The surface that the binder covers is a patch of β-strands and connecting loops in the later part of the target chain, a FecR domain-containing protein from Burkholderiales. The patch mixes greasy side chains with a few charged ones, and its strands offer backbone groups that a binder strand can pair with. The binder is a 77-residue minibinder with four strands and a helical region. No assay stands behind what follows: the structures are computed, and every effect on binding is a model's prediction.

Target sequence: MPPLPFKPLLLAGLLLAAAPSFAQPGTPSRAGTYKDVVGEVFTVRGAQRLPAQPGDALQPADTVLTGETGSAAIVLRDGTELIVGPRSNTTLVRYAFDATTQEGNMLVQLLRGSLRYVTGLIGKLHPDKTEIKTPTLVVGVRGTDFIVETP
Starting design: QIYYFDLELRPADDDSDHVVIIGPRDDDGERVYVVVRRDPESNRYDVLATRDPATFDELRELARRDPDALREYLRRR

In silico complex, binder last:
């Protein structure tokens, strides 16, 4: 009676392609979080175009793209709210906020679409360090909230 | 009519012929809608401000549907 041949079971191993990337040089700190997402919304980060979901992080230099019916509400670490309307291209060009010293700055670029800006601590404490850039104008914060649209 | 609102507006470095619409609040907390266009030939800014939401909606729709007509309307102001 011949013994049964065993094939060693090759674990079709999970390709664990990832070591966790906990400390990569040059990774910017989180600027804020998507509070709400409606319809088609993407975060563009470098070469990646990532579907946005509530709870997702926004980093400095990220671009928020919204489709025809898309919109997003974003809360930044300083309490600033950005509401990005449909058909929009909005980039958080620069963002820094130190919660201990309450120092900070931001530059937001709206290339097209609509943005409602609700002033947080940076705008309240350092209005000269907050700007919304459009192709037509640079808008400096002095008030509590405002809307910017560029068709 | 003179509107006072709590924003600083400065020219962009871009020479583009774009329209921007800004909705600040005035000193009383009421929304003011400001439509701004830069004329690339004269480098002058055409500005229209209104508190009327219906006028604002008409201008927004015009900007989307027929931007040349909006630019001409603002130029004449």
């Amino acid at each position: 009676m011949p013994p049964l041949p065993f094939k060693p079971l090759l674990l079709a191993g999970l390709l664990l392609a990832a070591a966790p990337s906990f400390a990569q040089p040059g990774t910017p700190s989180r600027a804020g979080t998507y509070k709400d997402v409606v319809g088609e919304v993407f975060t563009v980060r470098g070469a990646q175009r990532l579907p946005a979901q509530p709870g997702d992080a926004l980093q400095p230099a990220d671009t928020v793209l919204t489709g025809e019916t898309g919109s997003a509400a974003i809360v930044l670490r300083d309490g600033t709210e950005l509401i990005v309307g449909p058909r929009s291209n909005t980039t958080l060009v620069r963002y820094a906020f130190d919660a201990t010293t309450q120092e900070g700055n931001m530059l937001v670029q709206l290339l097209r679409g609509s943005l409602r800006y609700v002033t947080g601590l940076i705008g309240k404490l350092h209005p000269d360090k907050t700007e919304i850039k459009t192709p037509t104008l640079v808008v400096g914060v002095r008030g509590t909230d405002f809307i910017v649209e560029t068709p | 009519q003179i509107y006072y609102f709590d924003l600083e507006l400065r020219p962009a470095d871009d020479d583009s012929d774009h329209v921007v619409i800004i909705g600040p609040r005035d000193d009383d907390g009421e929304r003011v809608y400001v439509v701004v266009r830069r004329d690339p030939e004269s480098n002058r800014y055409d500005v229209l401000a209104t508190r009327d939401p219906a006028t604002f909606d008409e201008l927004r729709e015009l900007a989307r549907r027929d931007p040349d007509a909006l630019r001409e309307y603002l130029r004449r102001r």

In the starting model, binder strand 1 pairs with the target backbone at Val138 and Gly140, and strand 2 pairs at Ile147 and Glu149. Binder Leu7 and Leu9 lie against target Val139, while binder Arg10 and Arg60 form salt bridges with target Glu131 and Glu149. Each trial below is compared with the incumbent, the best design so far.

Trial 1 makes two replacements, R25K on strand 2 and R60N on helix 1. Note on R25K with R60N: predicted binding goes down. The incumbent stays. Before the change, Arg25 forms a salt bridge with target Asp145, though it also sits near the like-charged Arg116, and Arg60 forms one with target Glu149. Neither new side chain has a reliably modelled position. Asparagine carries no charge to offer Glu149, which may contribute, but the two replacements are not separated.

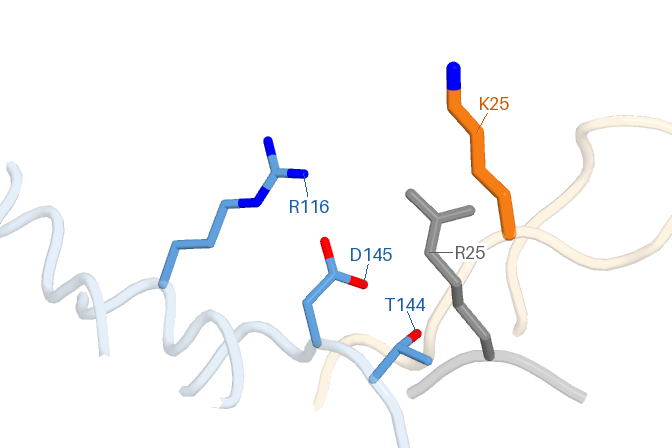
R25K, with the variant laid onto the earlier design's pose: old side chain gray, new one orange, and target Arg116, Thr144 and Asp145 blue. These views use one predicted model apiece and draw its polar contacts as dashes; the text follows the consensus of the predictions, so the two can differ.

Trial 2 makes two replacements on strand 2, I21Y and R25Y. When you put I21Y and R25Y into the binder, predicted affinity for the target rises. The pair is carried forward as the new incumbent. Position 21 keeps its backbone hydrogen bond with target Glu149, and Tyr21 now also rests against Glu149 and Pro151. Tyr25 gives up the salt bridge with Asp145 and lies against target Thr144 and Phe146 instead. Elsewhere, binder Asp6 loses its backbone bonds with Arg142 and Gly143. The gain plausibly reflects the added aromatic surface, though this trial cannot divide it between the two positions.

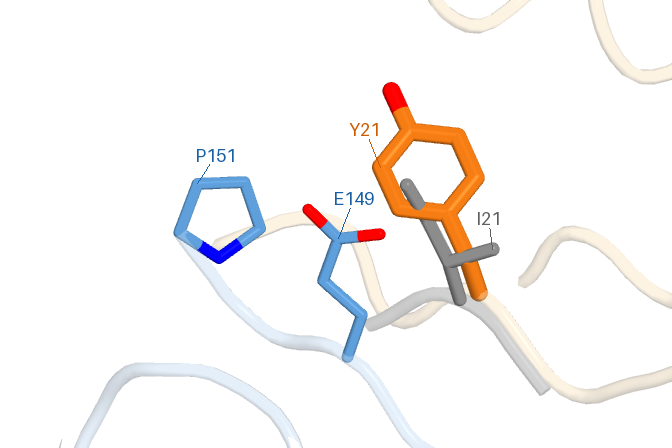
I21Y beside target Glu149 and Pro151.

Trial 3 makes one replacement, R60Y on helix 1. Annotation for the binder: R60Y makes it bind the target much worse, by the model's estimate. The incumbent stays. Arg60 holds a salt bridge with target Glu149, and Tyr60 has no dependable placement in the model. The likely reason is charge: tyrosine is neutral and cannot replace arginine opposite an acidic residue.

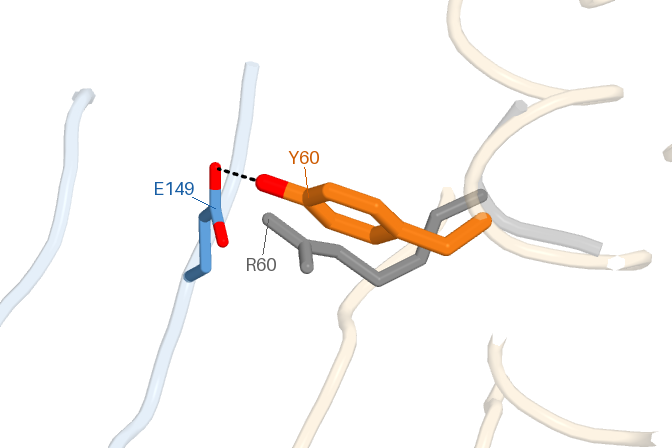
R60Y, with target Glu149.

Trial 4 returns to position 25 with Y25K. Note on Y25K: predicted binding goes down, and by a large margin. The incumbent stays. Tyr25 covers target Thr144 and Phe146, whereas Lys25 keeps no lasting contact with the target. The whole binder also shifts in the model, and Leu7 and Leu9 lose their contacts with Phe146 and Val139. Lysine has no aromatic ring to set against Phe146, which probably accounts for part of the loss.

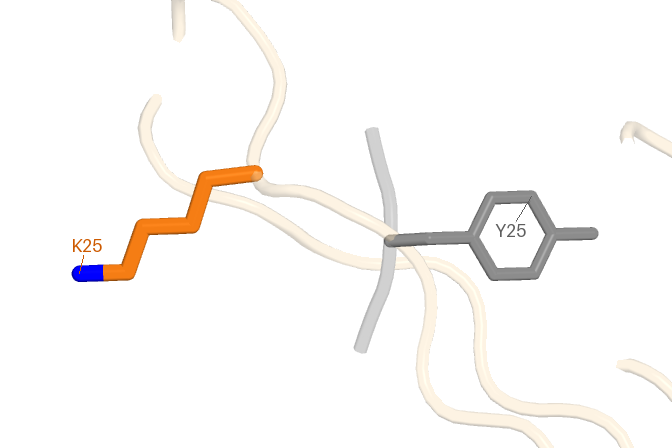
Y25K, with the old binder laid onto the new pose; no target residue is close enough to be drawn.

Trial 5 makes one replacement in a binder loop, S16A. When you put S16A into the binder, predicted affinity for the target falls. The incumbent stays. Ser16 touches target Pro135 and hydrogen-bonds to Thr136. Ala16 still touches Pro135 but has no hydroxyl, so the bond to Thr136 is gone, and that is the probable cost. The side chain of nearby His18 also loses its hydrogen bond to the backbone of Pro151.

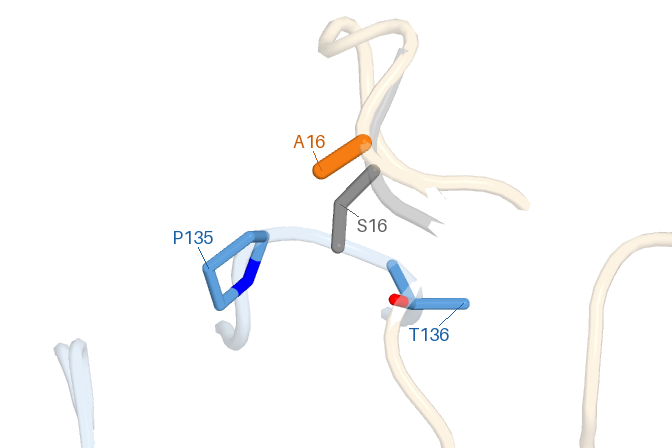
S16A, with target Pro135 and Thr136.

Trial 6 makes two replacements on strand 1, L9I and R10F. Annotation for the binder: L9I with R10F makes it bind the target worse, as predicted. The incumbent stays. Leu9 reaches target Leu137 and Val139, while Ile9 keeps only Leu137. Phe10 retains the backbone bond and side-chain contact with Val138 but cannot form the salt bridge that Arg10 makes with Glu131. That missing charge pair is a plausible cause, though the change at position 9 may share in it.

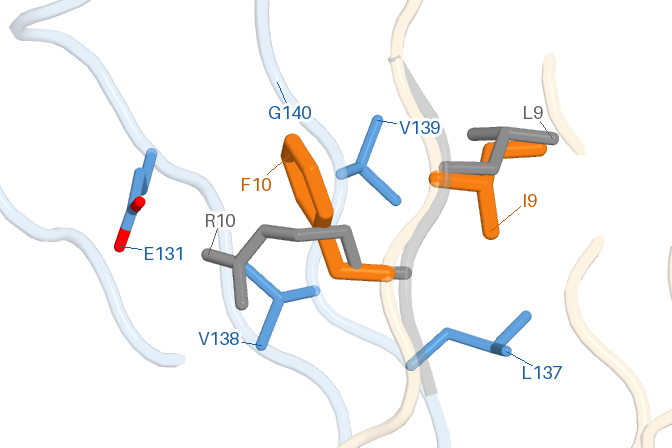
L9I and R10F, with target Glu131, Leu137, Val138, Val139 and Gly140.

Trial 7 combines L9I with S16A. Note on L9I with S16A: predicted binding goes down, and steeply. The incumbent stays. Ile9 again loses Val139, and Ala16 now makes only marginal contact with Thr136. His18 also loses its backbone bond to Thr136 and its side-chain bond to the backbone of Pro151. S16A alone is already predicted to be harmful, so L9I probably adds to the damage, but it is never tried by itself.

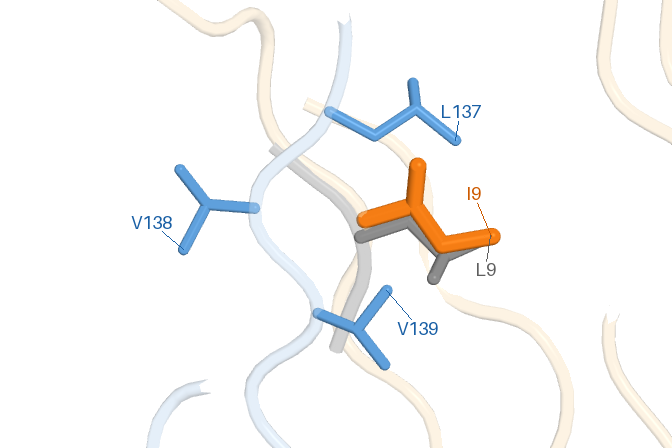
L9I, with target Leu137, Val138 and Val139.

Trial 8 makes two replacements, S16K in the loop and G23R on strand 2. When you put S16K and G23R into the binder, affinity for the target falls far in the prediction. The incumbent stays. Ser16 contributes its contacts with Pro135 and Thr136, and Gly23 contributes a backbone bond with Ile147. The model places neither new side chain with any certainty, so the contacts do not explain the result or show which replacement is at fault.

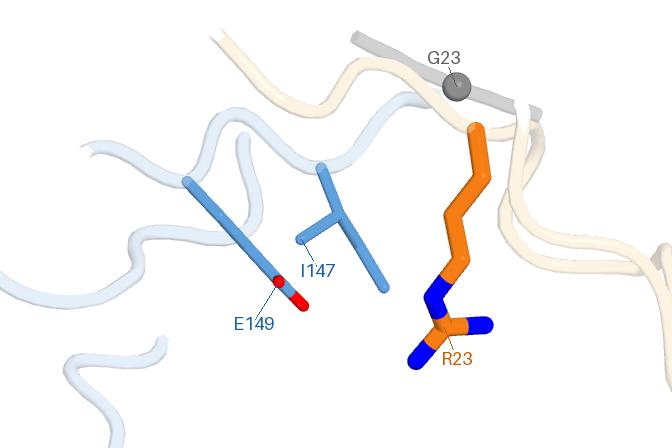
G23R, with target Ile147 and Glu149.

Trial 9 makes two loop replacements, A12H and D14E. Annotation for the binder: A12H with D14E makes it bind the target much worse, according to the model. The incumbent stays. His12 keeps the backbone bond with Thr136 and adds contacts with target Lys133, including a hydrogen bond. Glu14, however, only grazes Pro135, where Asp14 rests against it. Ser16 and His18 each lose a hydrogen bond to Thr136. The larger side chains may disturb this loop, at a cost that the new Lys133 contacts do not repay.

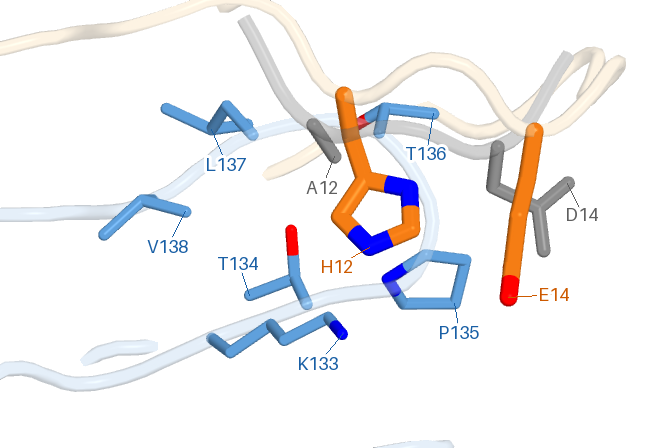
A12H and D14E, with target Lys133, Thr134, Pro135, Thr136, Leu137 and Val138.

Trial 10 makes two replacements on strand 2, I22F and P24Y. Note on I22F with P24Y: binding goes down sharply in the prediction. The incumbent stays. Ile22 sits at the margin of several greasy target residues, among them Val139 and Phe146, and Pro24 lightly meets Asp145, Phe146 and Ile147. Neither new ring has a trustworthy position. Added bulk at both sites may be hard to accommodate together, but the contacts cannot confirm it.

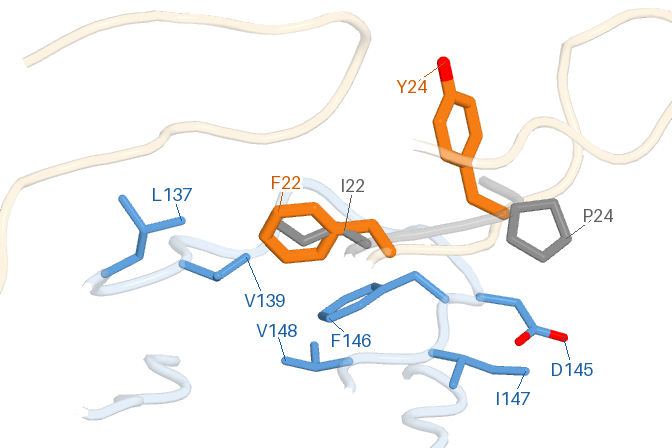
I22F and P24Y, with target Leu137, Val139, Asp145, Phe146, Ile147 and Val148.

Trial 11 makes two replacements, S16Y and Y21L. When you put S16Y and Y21L into the binder, predicted affinity for the target falls. The incumbent stays. Tyr16 still touches Pro135 but loses the hydrogen bond to Thr136, as Ala16 does. Leu21 keeps the backbone bond with Glu149 and the contacts with Glu149 and Pro151. The lost polar contact at position 16 is therefore the more visible change, though Y21L may also contribute.

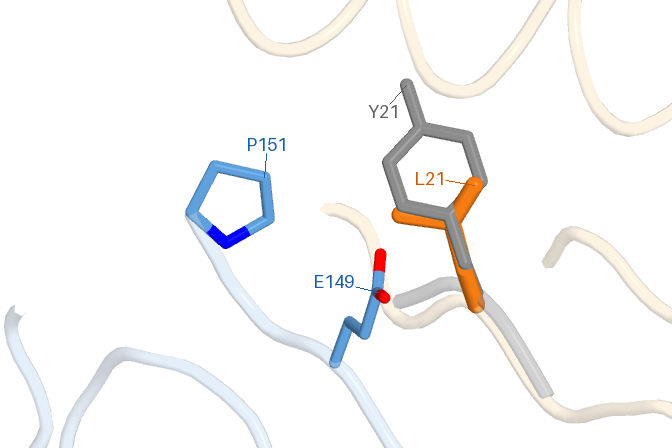
Y21L, with target Glu149 and Pro151.

Trial 12 makes two replacements, P24V on strand 2 and Y45L on strand 4. Annotation for the binder: P24V with Y45L makes it bind the target no differently, or nearly so, in the prediction. The incumbent stays. Val24, like Pro24, makes only light contact near Asp145 and Phe146. Tyr45 hydrogen-bonds to the backbone of Thr136, while Leu45 merely brushes Leu137. Asp6 regains a backbone bond with Arg142, so gains and losses may roughly cancel.

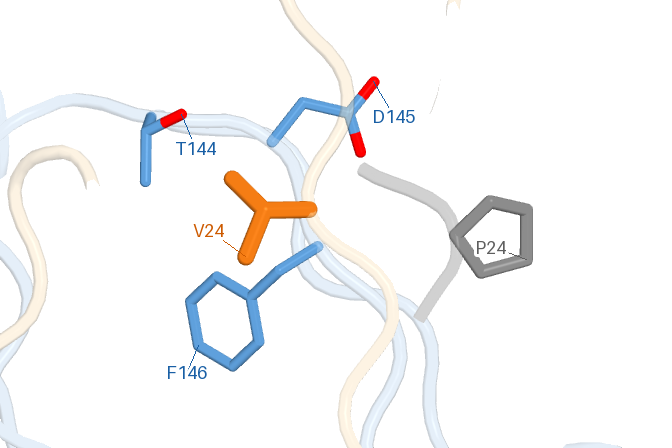
P24V, with the old binder laid onto the new pose, and target Thr144, Asp145 and Phe146.

Trial 13 makes one replacement near the start of the binder, Y3F. Note on Y3F: predicted binding stays put, more or less. The incumbent stays. Tyr3 only skims target Arg142, and Phe3 makes no lasting contact. Removing one hydroxyl from a residue this peripheral plausibly changes little.

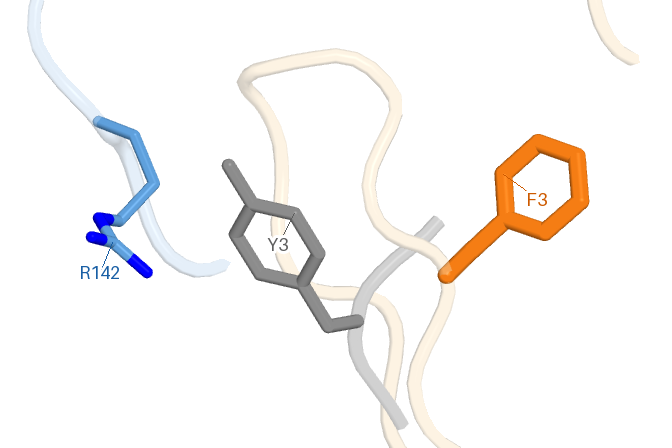
Y3F, with target Arg142.

Trial 14 makes one replacement on strand 2, G23R. When you put G23R into the binder, predicted affinity for the target rises. The replacement is carried forward, and the design becomes the incumbent. Arg23 keeps the backbone bond with Ile147 and adds a side chain that lies against it. Glycine has no side chain to do this, so the extra coverage is a likely source of the gain. The same replacement accompanies S16K in trial 8, against the same incumbent; the steep loss there thus depends on having S16K present.

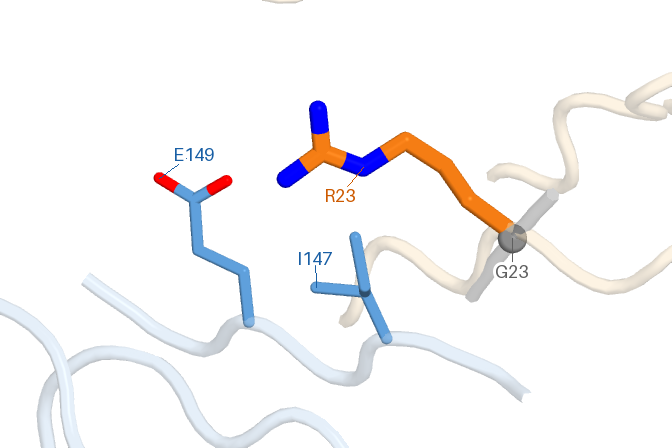
G23R as a single replacement, with target Ile147 and Glu149.

Trial 15 makes two replacements, L7Q in a loop and Y21W on strand 2. Annotation for the binder: L7Q with Y21W makes it bind the target much worse, the model predicts. The incumbent stays. Leu7 lies against the greasy surface of target Val139, and Tyr21 against Glu149 and Pro151. Neither replacement is placed reliably. Polar glutamine is a poor match for a greasy surface, which may matter here, but the effect of Y21W is not isolated.

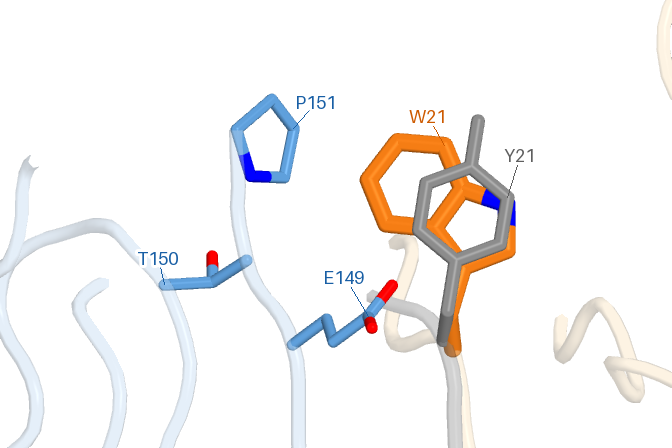
Y21W, with target Glu149, Thr150 and Pro151.

Trial 16 makes two replacements, V19P in a loop and P24Y on strand 2. Note on V19P with P24Y: predicted binding goes up. Both are carried forward. Pro19 keeps the backbone bond to Thr150 and now touches Pro151, while Tyr24 settles against Phe146, which Pro24 only grazes. Glu8 gains contacts with Gly140 and Arg142, although Asp6 loses its own with Arg142. More greasy and aromatic contact may explain the gain, but its split between the two positions is unknown. P24Y also appears in trial 10's steep loss, beside I22F and without G23R, so its effect seems to depend on its surroundings.

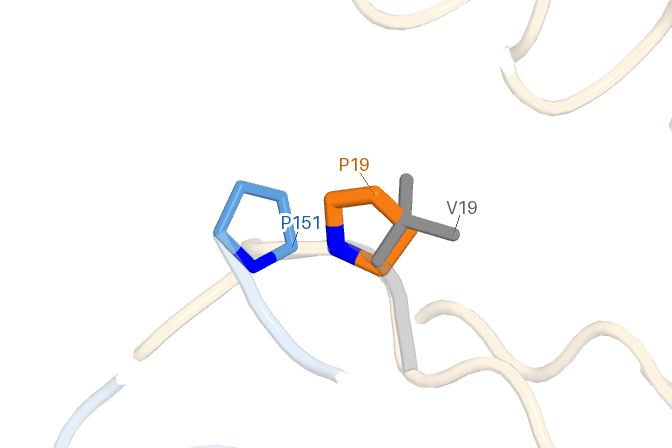
V19P, with target Pro151.

The design from trial 16 is the best overall, and it is predicted to bind far better than the starting design. It carries V19P, I21Y, G23R, P24Y and R25Y.

Final design: QIYYFDLELRPADDDSDHPVYIRYYDDDGERVYVVVRRDPESNRYDVLATRDPATFDELRELARRDPDALREYLRRR

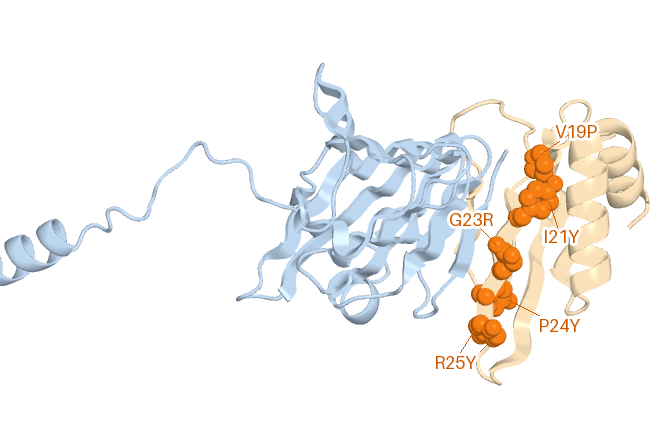
The whole final complex, with the target pale blue, the binder pale orange, and the side chains that differ from the start shown as orange spheres.

The predictions favor a binder that pairs its strands with this target's backbone and then covers the greasy patches beside them. Positions 8 and 10 pair with Gly140 and Val138, and positions 21 and 23 with Glu149 and Ile147. On strand 2, tyrosine is favored at 25 over lysine, and arginine at 23 over glycine. Tyrosine at 21 and 24 and proline at 19 belong to winning pairs, so their separate worth is less certain. Position 60 calls for a positive charge opposite Glu149; tyrosine there is predicted to be very costly. Position 16 favors serine, small and able to hydrogen-bond with Thr136: alanine loses alone, and lysine and tyrosine lose in company. Leucine at 7 and 9 and arginine at 10 look worth keeping, though their replacements are tested only in pairs. Positions 3 and 45 seem more tolerant, the latter judged only alongside a change at 24. What the predictions advise against is losing the charge at 60 or the hydroxyl at 16, putting lysine at 25, and enlarging 12 and 14 together.